# Fitting an antibody to a bacterial DUF4160 protein

The surface this antibody covers centres on a helix of a bacterial DUF4160 domain-containing protein. The helix displays positively charged arginine and lysine side chains alongside a histidine and a leucine, and nearby loops and a strand complete the patch. All structures and binding outcomes here are computed predictions, and none comes from an assay.

Target sequence: MPTVLRLDGLRVVIYPADHRPAHVHVIGAEGEAVFVLNCPDGPPHLRESYGFSRHGELRILKELAAHLSVLCPKWSEIHGDF

Starting antibody variable domains (Fv): VH: QVQLVQSGAEVKKPGASVKVSCKASGYTFLDHDINWMRQAPGQGLEWMGWIEPKVAKTTYADKFQGRVTFTLDTSISTAYMELSRLRSDDTAVYYCARLSLIDDDINLDYWGQGTLVTVSS VL: DVVMTQSPLSLPVTLGQPASISCRSSQSLLESGGDNLLHWYLQKPGQSPQLLIYLASKRASGVPDRFSGSGSGTDFTLKISRVEAEDVGVYYCMQTKHKPWTFGQGTKLEIK

Predicted structure:
Amino acid sequence: MPTVLRLDGLRVVIYPADHRPAHVHVIGAEGEAVFVLNCPDGPPHLRESYGFSRHGELRILKELAAHLSVLCPKWSEIHGDF
Amino acid sequence: QVQLVQSGAEVKKPGASVKVSCKASGYTFLDHDINWMRQAPGQGLEWMGWIEPKVAKTTYADKFQGRVTFTLDTSISTAYMELSRLRSDDTAVYYCARLSLIDDDINLDYWGQGTLVTVSS
Amino acid sequence: DVVMTQSPLSLPVTLGQPASISCRSSQSLLESGGDNLLHWYLQKPGQSPQLLIYLASKRASGVPDRFSGSGSGTDFTLKISRVEAEDVGVYYCMQTKHKPWTFGQGTKLEIK
């Protein structure tokens, strides 16, 4: 299962076919976006977004920054290098 | 104290370009998007777009796509808006404003003082 | 583009009396999660706009509690329980759910 973290109404996904730089797909009812994590220390930044408001994008950025200690090891488990 | 200080008033001819600066102080420049708005004399406010300073990613309102460019000089905490091929209906006060997160919502909490750009032949 | 329609456009008010300003959007501003991405600004004479209310109903820092916002979806209201001289200016609603971000046309509040 490619979902590596669930946030209120959102799925954070790392696909097996993804490649560097370390990033996640965030999928929710309003849209989908891709964030570069900048592992190990961040901060993450938005790469592309479809459907989310800027409010939604910034909230996701804050949540991803708070979960890098989970997300960066998950990326490394699947893909190795950041 | 957070402050956004804009460059001075400009008078331009139709077809020219103008570049307005917005110098930020009192906060971490890279942490906040800079938005640009304009207000024609006696009229309401119009959003032009934003620039995300960490990666210099720009978002433009479709109306201005192709004529406006947002840039940064992060070494002096300054954002720029350049509008090209000016027309008389581009006469307006141009504002920069920072985007901030309060209680998990974004808002334009600090605005520059405005820069009057007058386009006349 | 989402059209923001304010009413009234001109609002003369007796000092100390209540004031109410309506803002209607052409599309819903309610986002999943329950927030309405609708905000109110005051532009005092000769000044830049300043934030009053965000997320339809939350007061920005330093804004007196005589200001309140309400509404959801497409219909929103700003209320001033007792107008003071410093409240004079043009009030704008603004939406941030849909690009481009758009403002209402403004409501000019004056003391009569």

Binder residues carry HC for the heavy chain or LC for the light chain, and residues without a prefix belong to the target. Numbering is sequential along each chain and follows no antibody scheme. Each step is built on the working design, the best so far, and compared with it.

## Step 1: HC Ile106Asp and LC Trp101Tyr

HC Ile106, in the binding loop CDR-H3, rests against target His55 and Leu58, while LC Trp101 in CDR-L3 lies against Arg54. What happens when they become aspartate and tyrosine?

Result: The pair comes out far behind in the prediction, with no reliable placement on the target. Both substitutions reduce nonpolar surface, a plausible cost, but their effects cannot be separated.

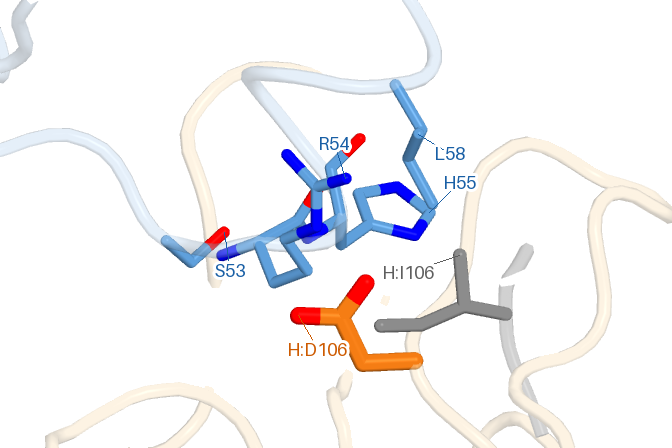
HC Ile106Asp is overlaid on the earlier pose, with the old side chain gray, the new one orange, and target Ser53, Arg54, His55 and Leu58 blue. Here and below, any dashes link polar atoms that lie close in one sampled model; only those that persist from model to model count as bonds in the text.

## Step 2: LC Ser32Gly

LC Ser32 in CDR-L1 leans on Glu30, in a target loop, and makes a backbone hydrogen bond to it. Does removing its side chain matter?

Result: The substitution is predicted to be harmless, though it offers no gain and is not kept. Glycine loses the packing but retains the hydrogen bond, suggesting that the serine side chain adds little.

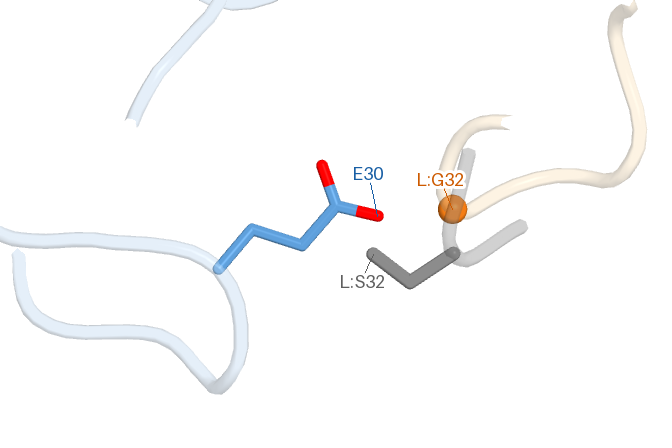
LC Ser32Gly is shown beside target Glu30.

## Step 3: HC Asp33Gln

HC Asp33 in CDR-H1 forms a salt bridge, a pairing of opposite charges, with Arg54 on the helix. How does a neutral glutamine fare there?

Result: The modelled interaction gets weaker, and the binder's position becomes uncertain. Glutamine can still hydrogen-bond, but it is longer and uncharged, so it probably makes a poorer partner for the arginine.

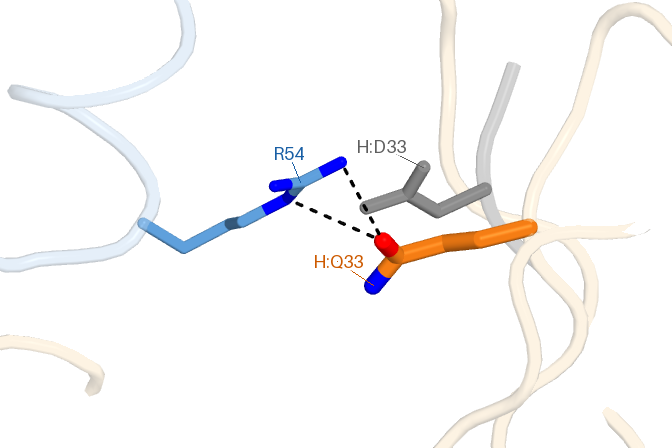
HC Asp33Gln is shown with target Arg54.

## Step 4: HC Ile106Leu

Leucine has the same atoms as isoleucine but branches one carbon farther from the backbone. What does that difference mean at HC Ile106, against His55 and Leu58?

Result: The variant scores far below the working design and yields no trustworthy contacts. Since the side chain remains hydrophobic, the likely issue is shape, either in the fit against the helix or in the conformation of CDR-H3.

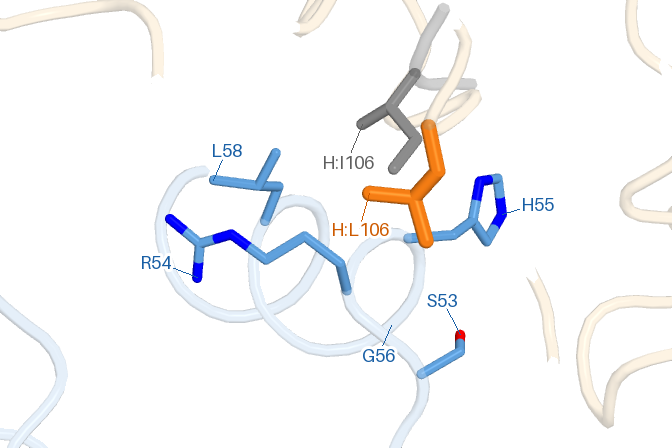
HC Ile106Leu is overlaid on the earlier pose near target Arg54, His55 and Leu58.

## Step 5: HC Ile106Phe and LC Ser32Tyr

Suppose aromatic rings replace both HC Ile106, beside His55 and Leu58, and LC Ser32, beside Glu30. How does the interface respond?

Result: Together they are predicted to be harmful, and the docking is uncertain. Either ring may crowd its neighbours, though the pair falls less far than leucine alone at HC 106, so bulk cannot be the whole explanation.

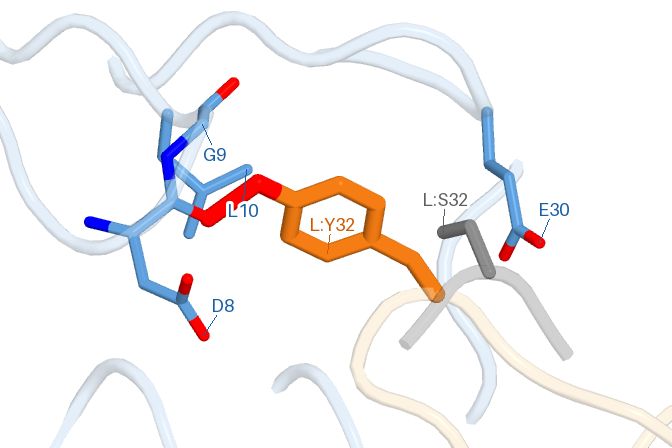
LC Ser32Tyr appears with target Asp8, Gly9, Leu10 and Glu30.

## Step 6: HC Glu52Asp and HC Asp104Tyr

HC Glu52 in CDR-H2 lies along Arg54 and pairs with its charge. HC Asp104 in CDR-H3 contacts Arg59 and forms a salt bridge with Lys62. What follows from shortening the first and making the second a tyrosine?

Result: The modelled interaction gets much weaker, with no dependable binding geometry. A shorter acid may struggle to reach Arg54, and tyrosine offers Lys62 no opposite charge. Either could be responsible.

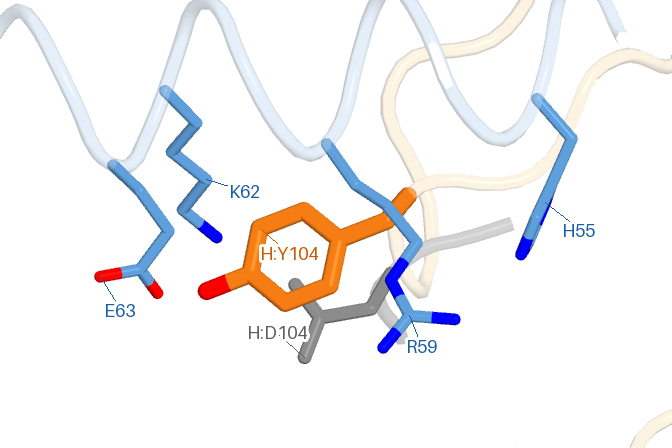
HC Asp104Tyr is superposed on the earlier pose near target His55, Arg59, Lys62 and Glu63.

## Step 7: LC Glu31Asp

LC Glu31 in CDR-L1 hydrogen-bonds to Ser53 but sits near the like charge of target Glu30. Is a shorter acid an advantage or a cost?

Result: It comes out far behind in the prediction, and the complex is too uncertain to show why. The charge is unchanged, which points tentatively to reach or loop geometry in this sequence context.

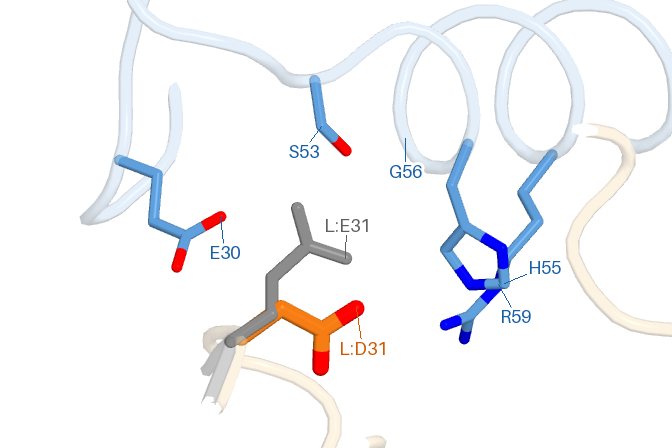
LC Glu31Asp is laid onto the earlier pose with target Glu30, Ser53, His55 and Arg59.

## Step 8: HC Ile106Gln and LC Glu31Tyr

Here a polar amide replaces HC Ile106 against His55 and Leu58, and a neutral ring replaces LC Glu31 near Ser53 and Glu30. Which way does the balance move?

Result: The combination is predicted to be very harmful, and no clear arrangement emerges. Any relief of charge repulsion seems outweighed, perhaps by lost hydrophobic packing or by the tyrosine's size.

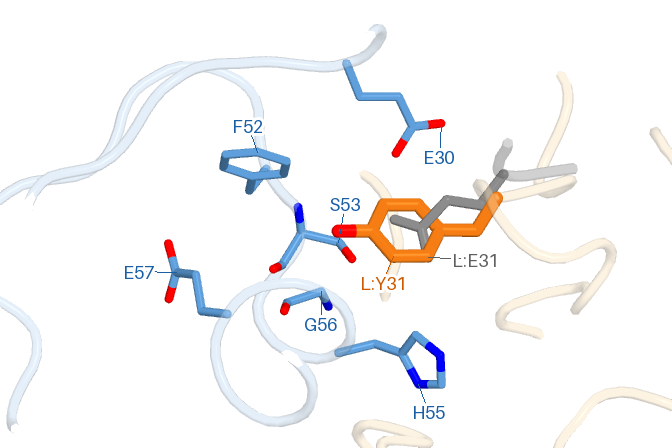
LC Glu31Tyr is overlaid on the earlier pose near target Glu30, Phe52, Ser53 and His55.

## Step 9: HC Glu52Met and LC Glu31Asp

HC Glu52, a salt-bridge partner of Arg54, becomes an uncharged methionine, while LC Glu31, bonded to Ser53, shortens to aspartate. How do they behave together?

Result: They score below the working design, without a reliable placement. The loss is milder than with LC Glu31Asp alone, so this step does not show that HC 52 needs its charge.

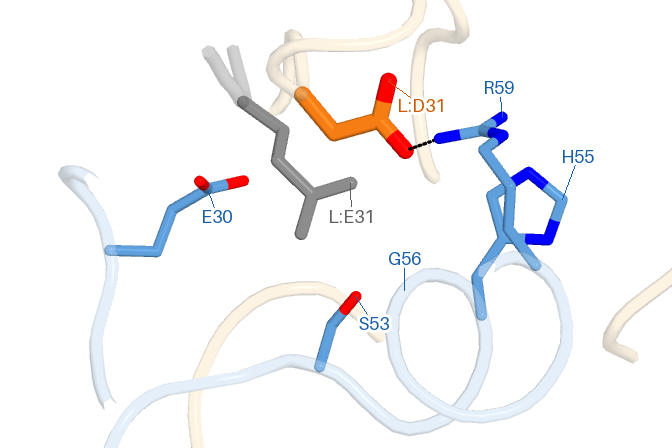
LC Glu31Asp is shown with target Glu30, Ser53, His55 and Arg59.

## Step 10: LC Leu37Asn

LC Leu37 in CDR-L1 sits against His55. What does asparagine, similar in size but polar, do in its place?

Result: The modelled interaction gets weaker, and the new contacts cannot be read with confidence. The histidine ring probably benefits from a nonpolar neighbour here.

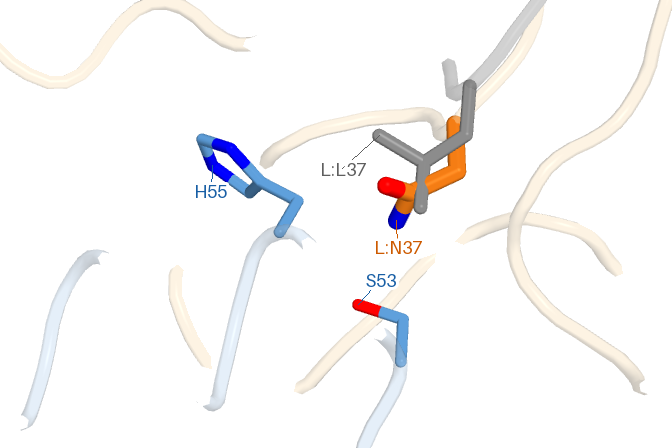
LC Leu37Asn appears beside target Ser53 and His55.

## Step 11: LC Glu31Asp and LC Gly33Asp

LC Glu31 bonds to Ser53 near Glu30, whereas LC Gly33, also in CDR-L1, has no consistent target contact. What if both become aspartate?

Result: The pair comes out ahead in the prediction and becomes the working design. LC Asp31 keeps the Ser53 bond and stays near Glu30, while LC Asp33 hydrogen-bonds to His55 and lies against Arg59. HC Ile102 gains contact with Arg59 and Lys62, although LC Asp35 loses its salt bridge to Arg59.

Because LC Glu31Asp alone scores far below the start, LC Gly33Asp makes the difference in this pair. It plausibly gives the positive helix an acidic partner where there was no side chain. Whether it would help beside the original glutamate is untested.

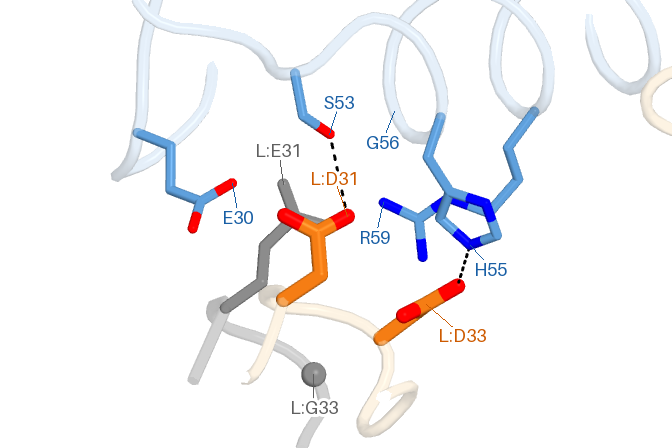
LC Glu31Asp and LC Gly33Asp are shown with target Glu30, Ser53, His55 and Arg59.

## Step 12: LC Lys97Ala

LC Lys97 in CDR-L3 forms a salt bridge with Glu30. What is the effect of trimming it to alanine?

Result: The substitution is predicted to be harmful. Alanine only grazes Ser53, and HC Ile102 leaves Arg59 and Lys62. LC Asp35 regains its bridge to Arg59 and LC Asp31 is no longer close to Glu30, but these shifts apparently fail to offset the lost contacts.

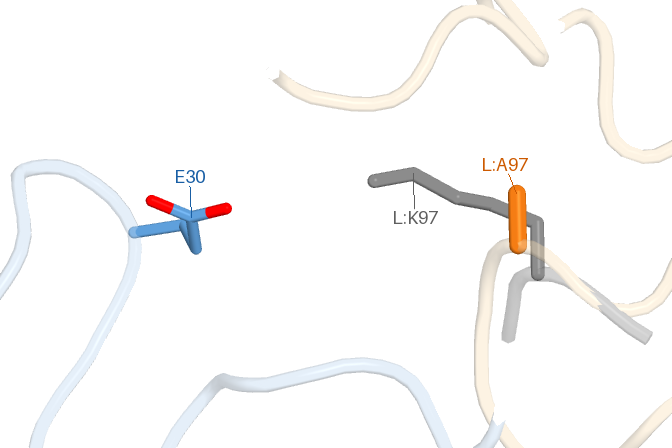
LC Lys97Ala is shown near target Glu30.

## Step 13: HC Glu52Val and HC Ile106Lys

HC Glu52 pairs with Arg54, and HC Ile106 now rests mainly on His55. How do valine and lysine, respectively, suit these sites?

Result: The variant scores far below the working design and has no convincing docked structure. Removing an acid and adding a base probably both sit badly with a positive helix, though altered shape could matter as much.

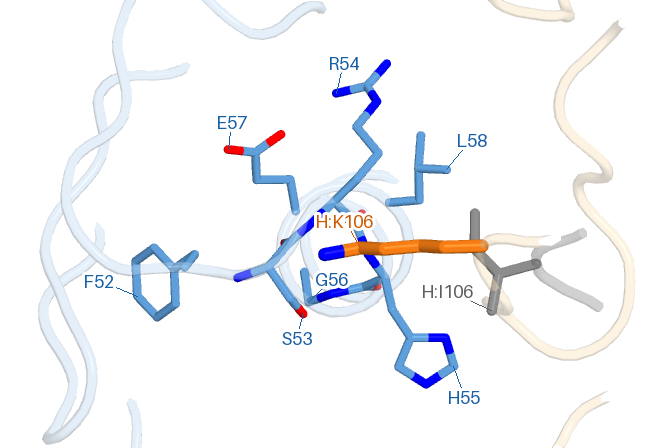
HC Ile106Lys is superposed on the earlier pose beside target Phe52 through Leu58.

## Step 14: LC Asp33Glu and LC Lys97Tyr

LC Asp33 engages His55 and Arg59, and LC Lys97 pairs with Glu30. What comes of a longer acid at the first site and tyrosine at the second?

Result: The prediction comes out about level, so the working design stays. LC Glu33 still lies against Arg59 but loses the His55 bond and approaches the like charge of Asp8. LC Tyr97 hydrogen-bonds to Glu30 and rests on Ser53. Elsewhere, LC Asp35 regains its Arg59 bridge, HC Ile102 loses its helix contacts, and LC Asp31 loses its Ser53 bond. Gains and losses may cancel, with tyrosine serving Glu30 in a way alanine cannot.

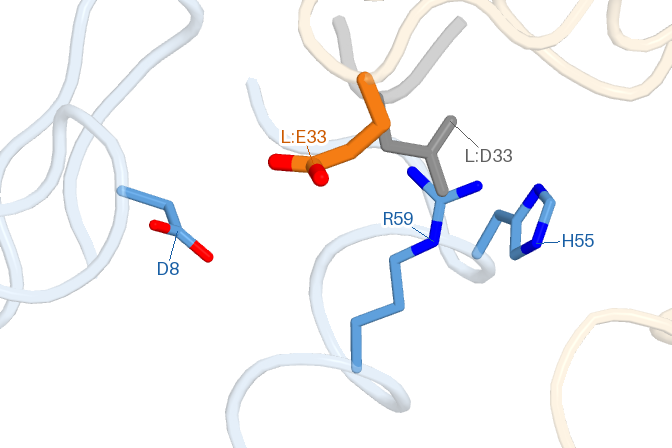
LC Asp33Glu appears with target Asp8, His55 and Arg59.

## Step 15: LC Ser32Asn and LC Asp33Leu

LC Ser32 touches and hydrogen-bonds to Glu30, while LC Asp33 meets His55 and Arg59. How does CDR-L1 fare with asparagine and leucine there?

Result: The modelled interaction gets much weaker, leaving the binding geometry unresolved. Leucine's side chain can neither hydrogen-bond to His55 nor complement Arg59, a likely cost, although the asparagine may contribute.

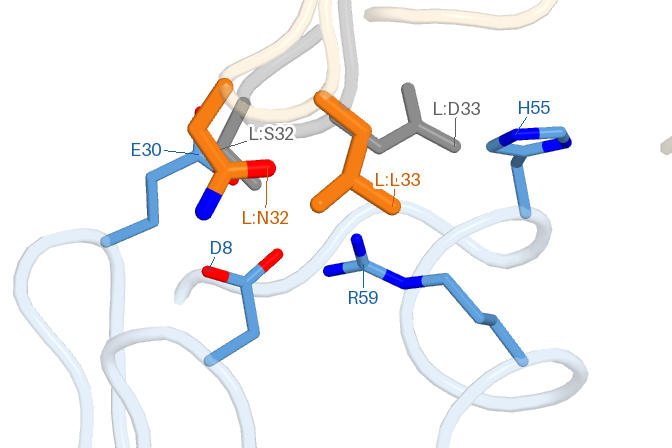
LC Asp33Leu and LC Ser32Asn are overlaid on the earlier pose with target Asp8, Glu30, His55 and Arg59.

## Step 16: HC Ile106Asp and LC Lys97Ala

Aspartate replaces HC Ile106 against His55, and alanine replaces LC Lys97 opposite Glu30. Both make the binder more negative. How does this largely positive site respond?

Result: The pair comes out far behind in the prediction, with no reliable contacts to inspect. Local fit and specific partners seem to count for more than net charge.

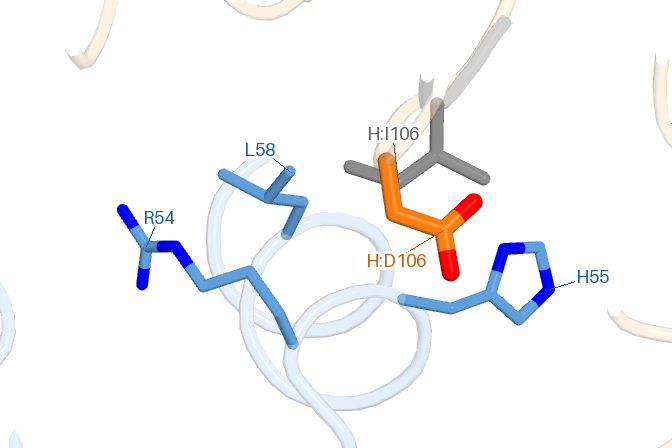
HC Ile106Asp is shown with target Arg54, His55 and Leu58.

## Step 17: HC Lys54Leu

HC Lys54 in CDR-H2 only brushes Pro43, in the loop leading into the target strand. What does leucine change?

Result: The variant scores far above the working design and replaces it. HC Leu54 makes just light contact with Pro43, Pro44 and His45, too little to explain so large a gain. A nonpolar side chain may suit the prolines, and shedding a positive charge may ease repulsion from the target.

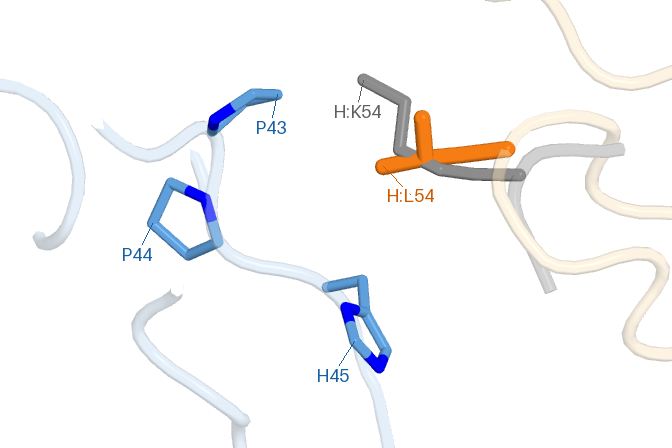
HC Lys54Leu is shown beside target Pro43, Pro44 and His45.

## Step 18: HC Leu99Glu and LC Thr96Ser

HC Leu99 in CDR-H3 lightly contacts Arg54 and Leu58, and LC Thr96 in CDR-L3 skims Ser53. What happens with glutamate and serine in their places?

Result: The pair is predicted to be very harmful and is dropped. HC Glu99 does form a salt bridge with Arg54, and LC Ser96 still skims Ser53. HC Asp104 gains a bridge to Lys62, and HC Asp105 touches and hydrogen-bonds to His55. However, packing is lost between HC Glu52 and Arg54, HC Val55 and His45, and HC Lys57 and Leu46. The new polar contacts may not repay the loosening of CDR-H2 or the cost of taking a charge out of water, though neither substitution is tested alone.

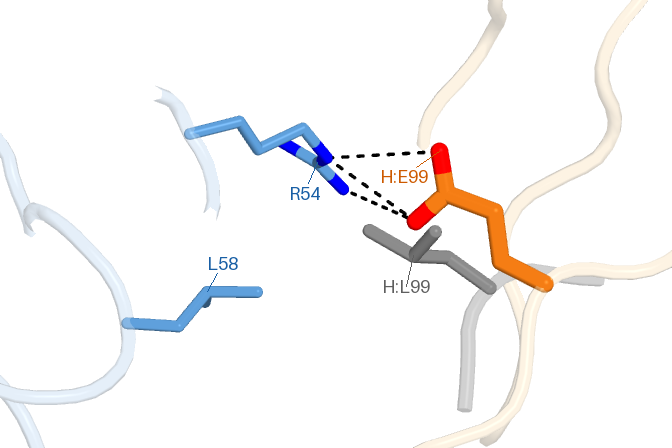
HC Leu99Glu appears with target Arg54 and Leu58.

## The resulting design

The best design is that of step 17, carrying LC Glu31Asp, LC Gly33Asp and HC Lys54Leu. It comes out far ahead of the start in the prediction, and its interface is modelled with moderate confidence.

Final sequence: VH: QVQLVQSGAEVKKPGASVKVSCKASGYTFLDHDINWMRQAPGQGLEWMGWIEPLVAKTTYADKFQGRVTFTLDTSISTAYMELSRLRSDDTAVYYCARLSLIDDDINLDYWGQGTLVTVSS VL: DVVMTQSPLSLPVTLGQPASISCRSSQSLLDSDGDNLLHWYLQKPGQSPQLLIYLASKRASGVPDRFSGSGSGTDFTLKISRVEAEDVGVYYCMQTKHKPWTFGQGTKLEIK

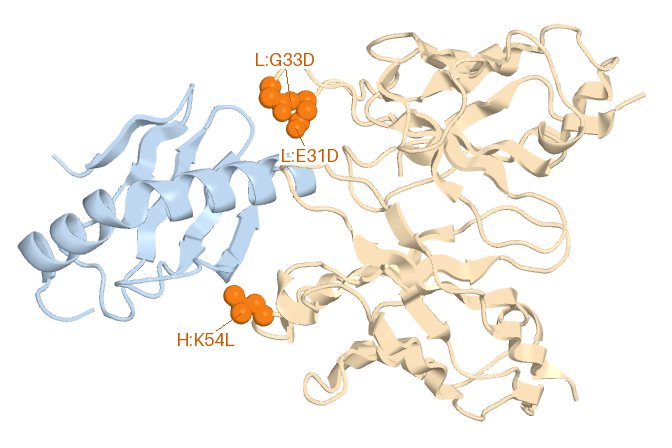
The whole final complex shows the target in pale blue and the binder in pale orange, with side chains that differ from the start as orange spheres.

## What does this target want from a binder?

The predictions favor well-placed acids facing the helix. In the final model, HC Asp33 and HC Glu52 pair with Arg54, which also rests against HC Trp50 and LC Trp101. LC Asp33 pairs with Arg59 and, like LC Asp35, hydrogen-bonds to His55, while HC Asp103 pairs with Lys62.

They also favor nonpolar side chains among those charges: HC Ile106 against His55 and Leu58, LC Leu37 against His55, and HC Ile102 along Arg59 and Lys62. Near the strand, leucine is preferred to lysine at HC 54, with HC Val55 and HC Lys57 covering His45 and Leu46. Target Glu30 appears to want a polar partner at LC 97, such as lysine or possibly tyrosine.

The predictions argue against replacing HC Ile106, even with leucine, and against glutamine at HC 33, asparagine at LC 37, or shortening LC Glu31 without an acid at LC 33. They also suggest caution about any new salt bridge that comes at the expense of existing packing.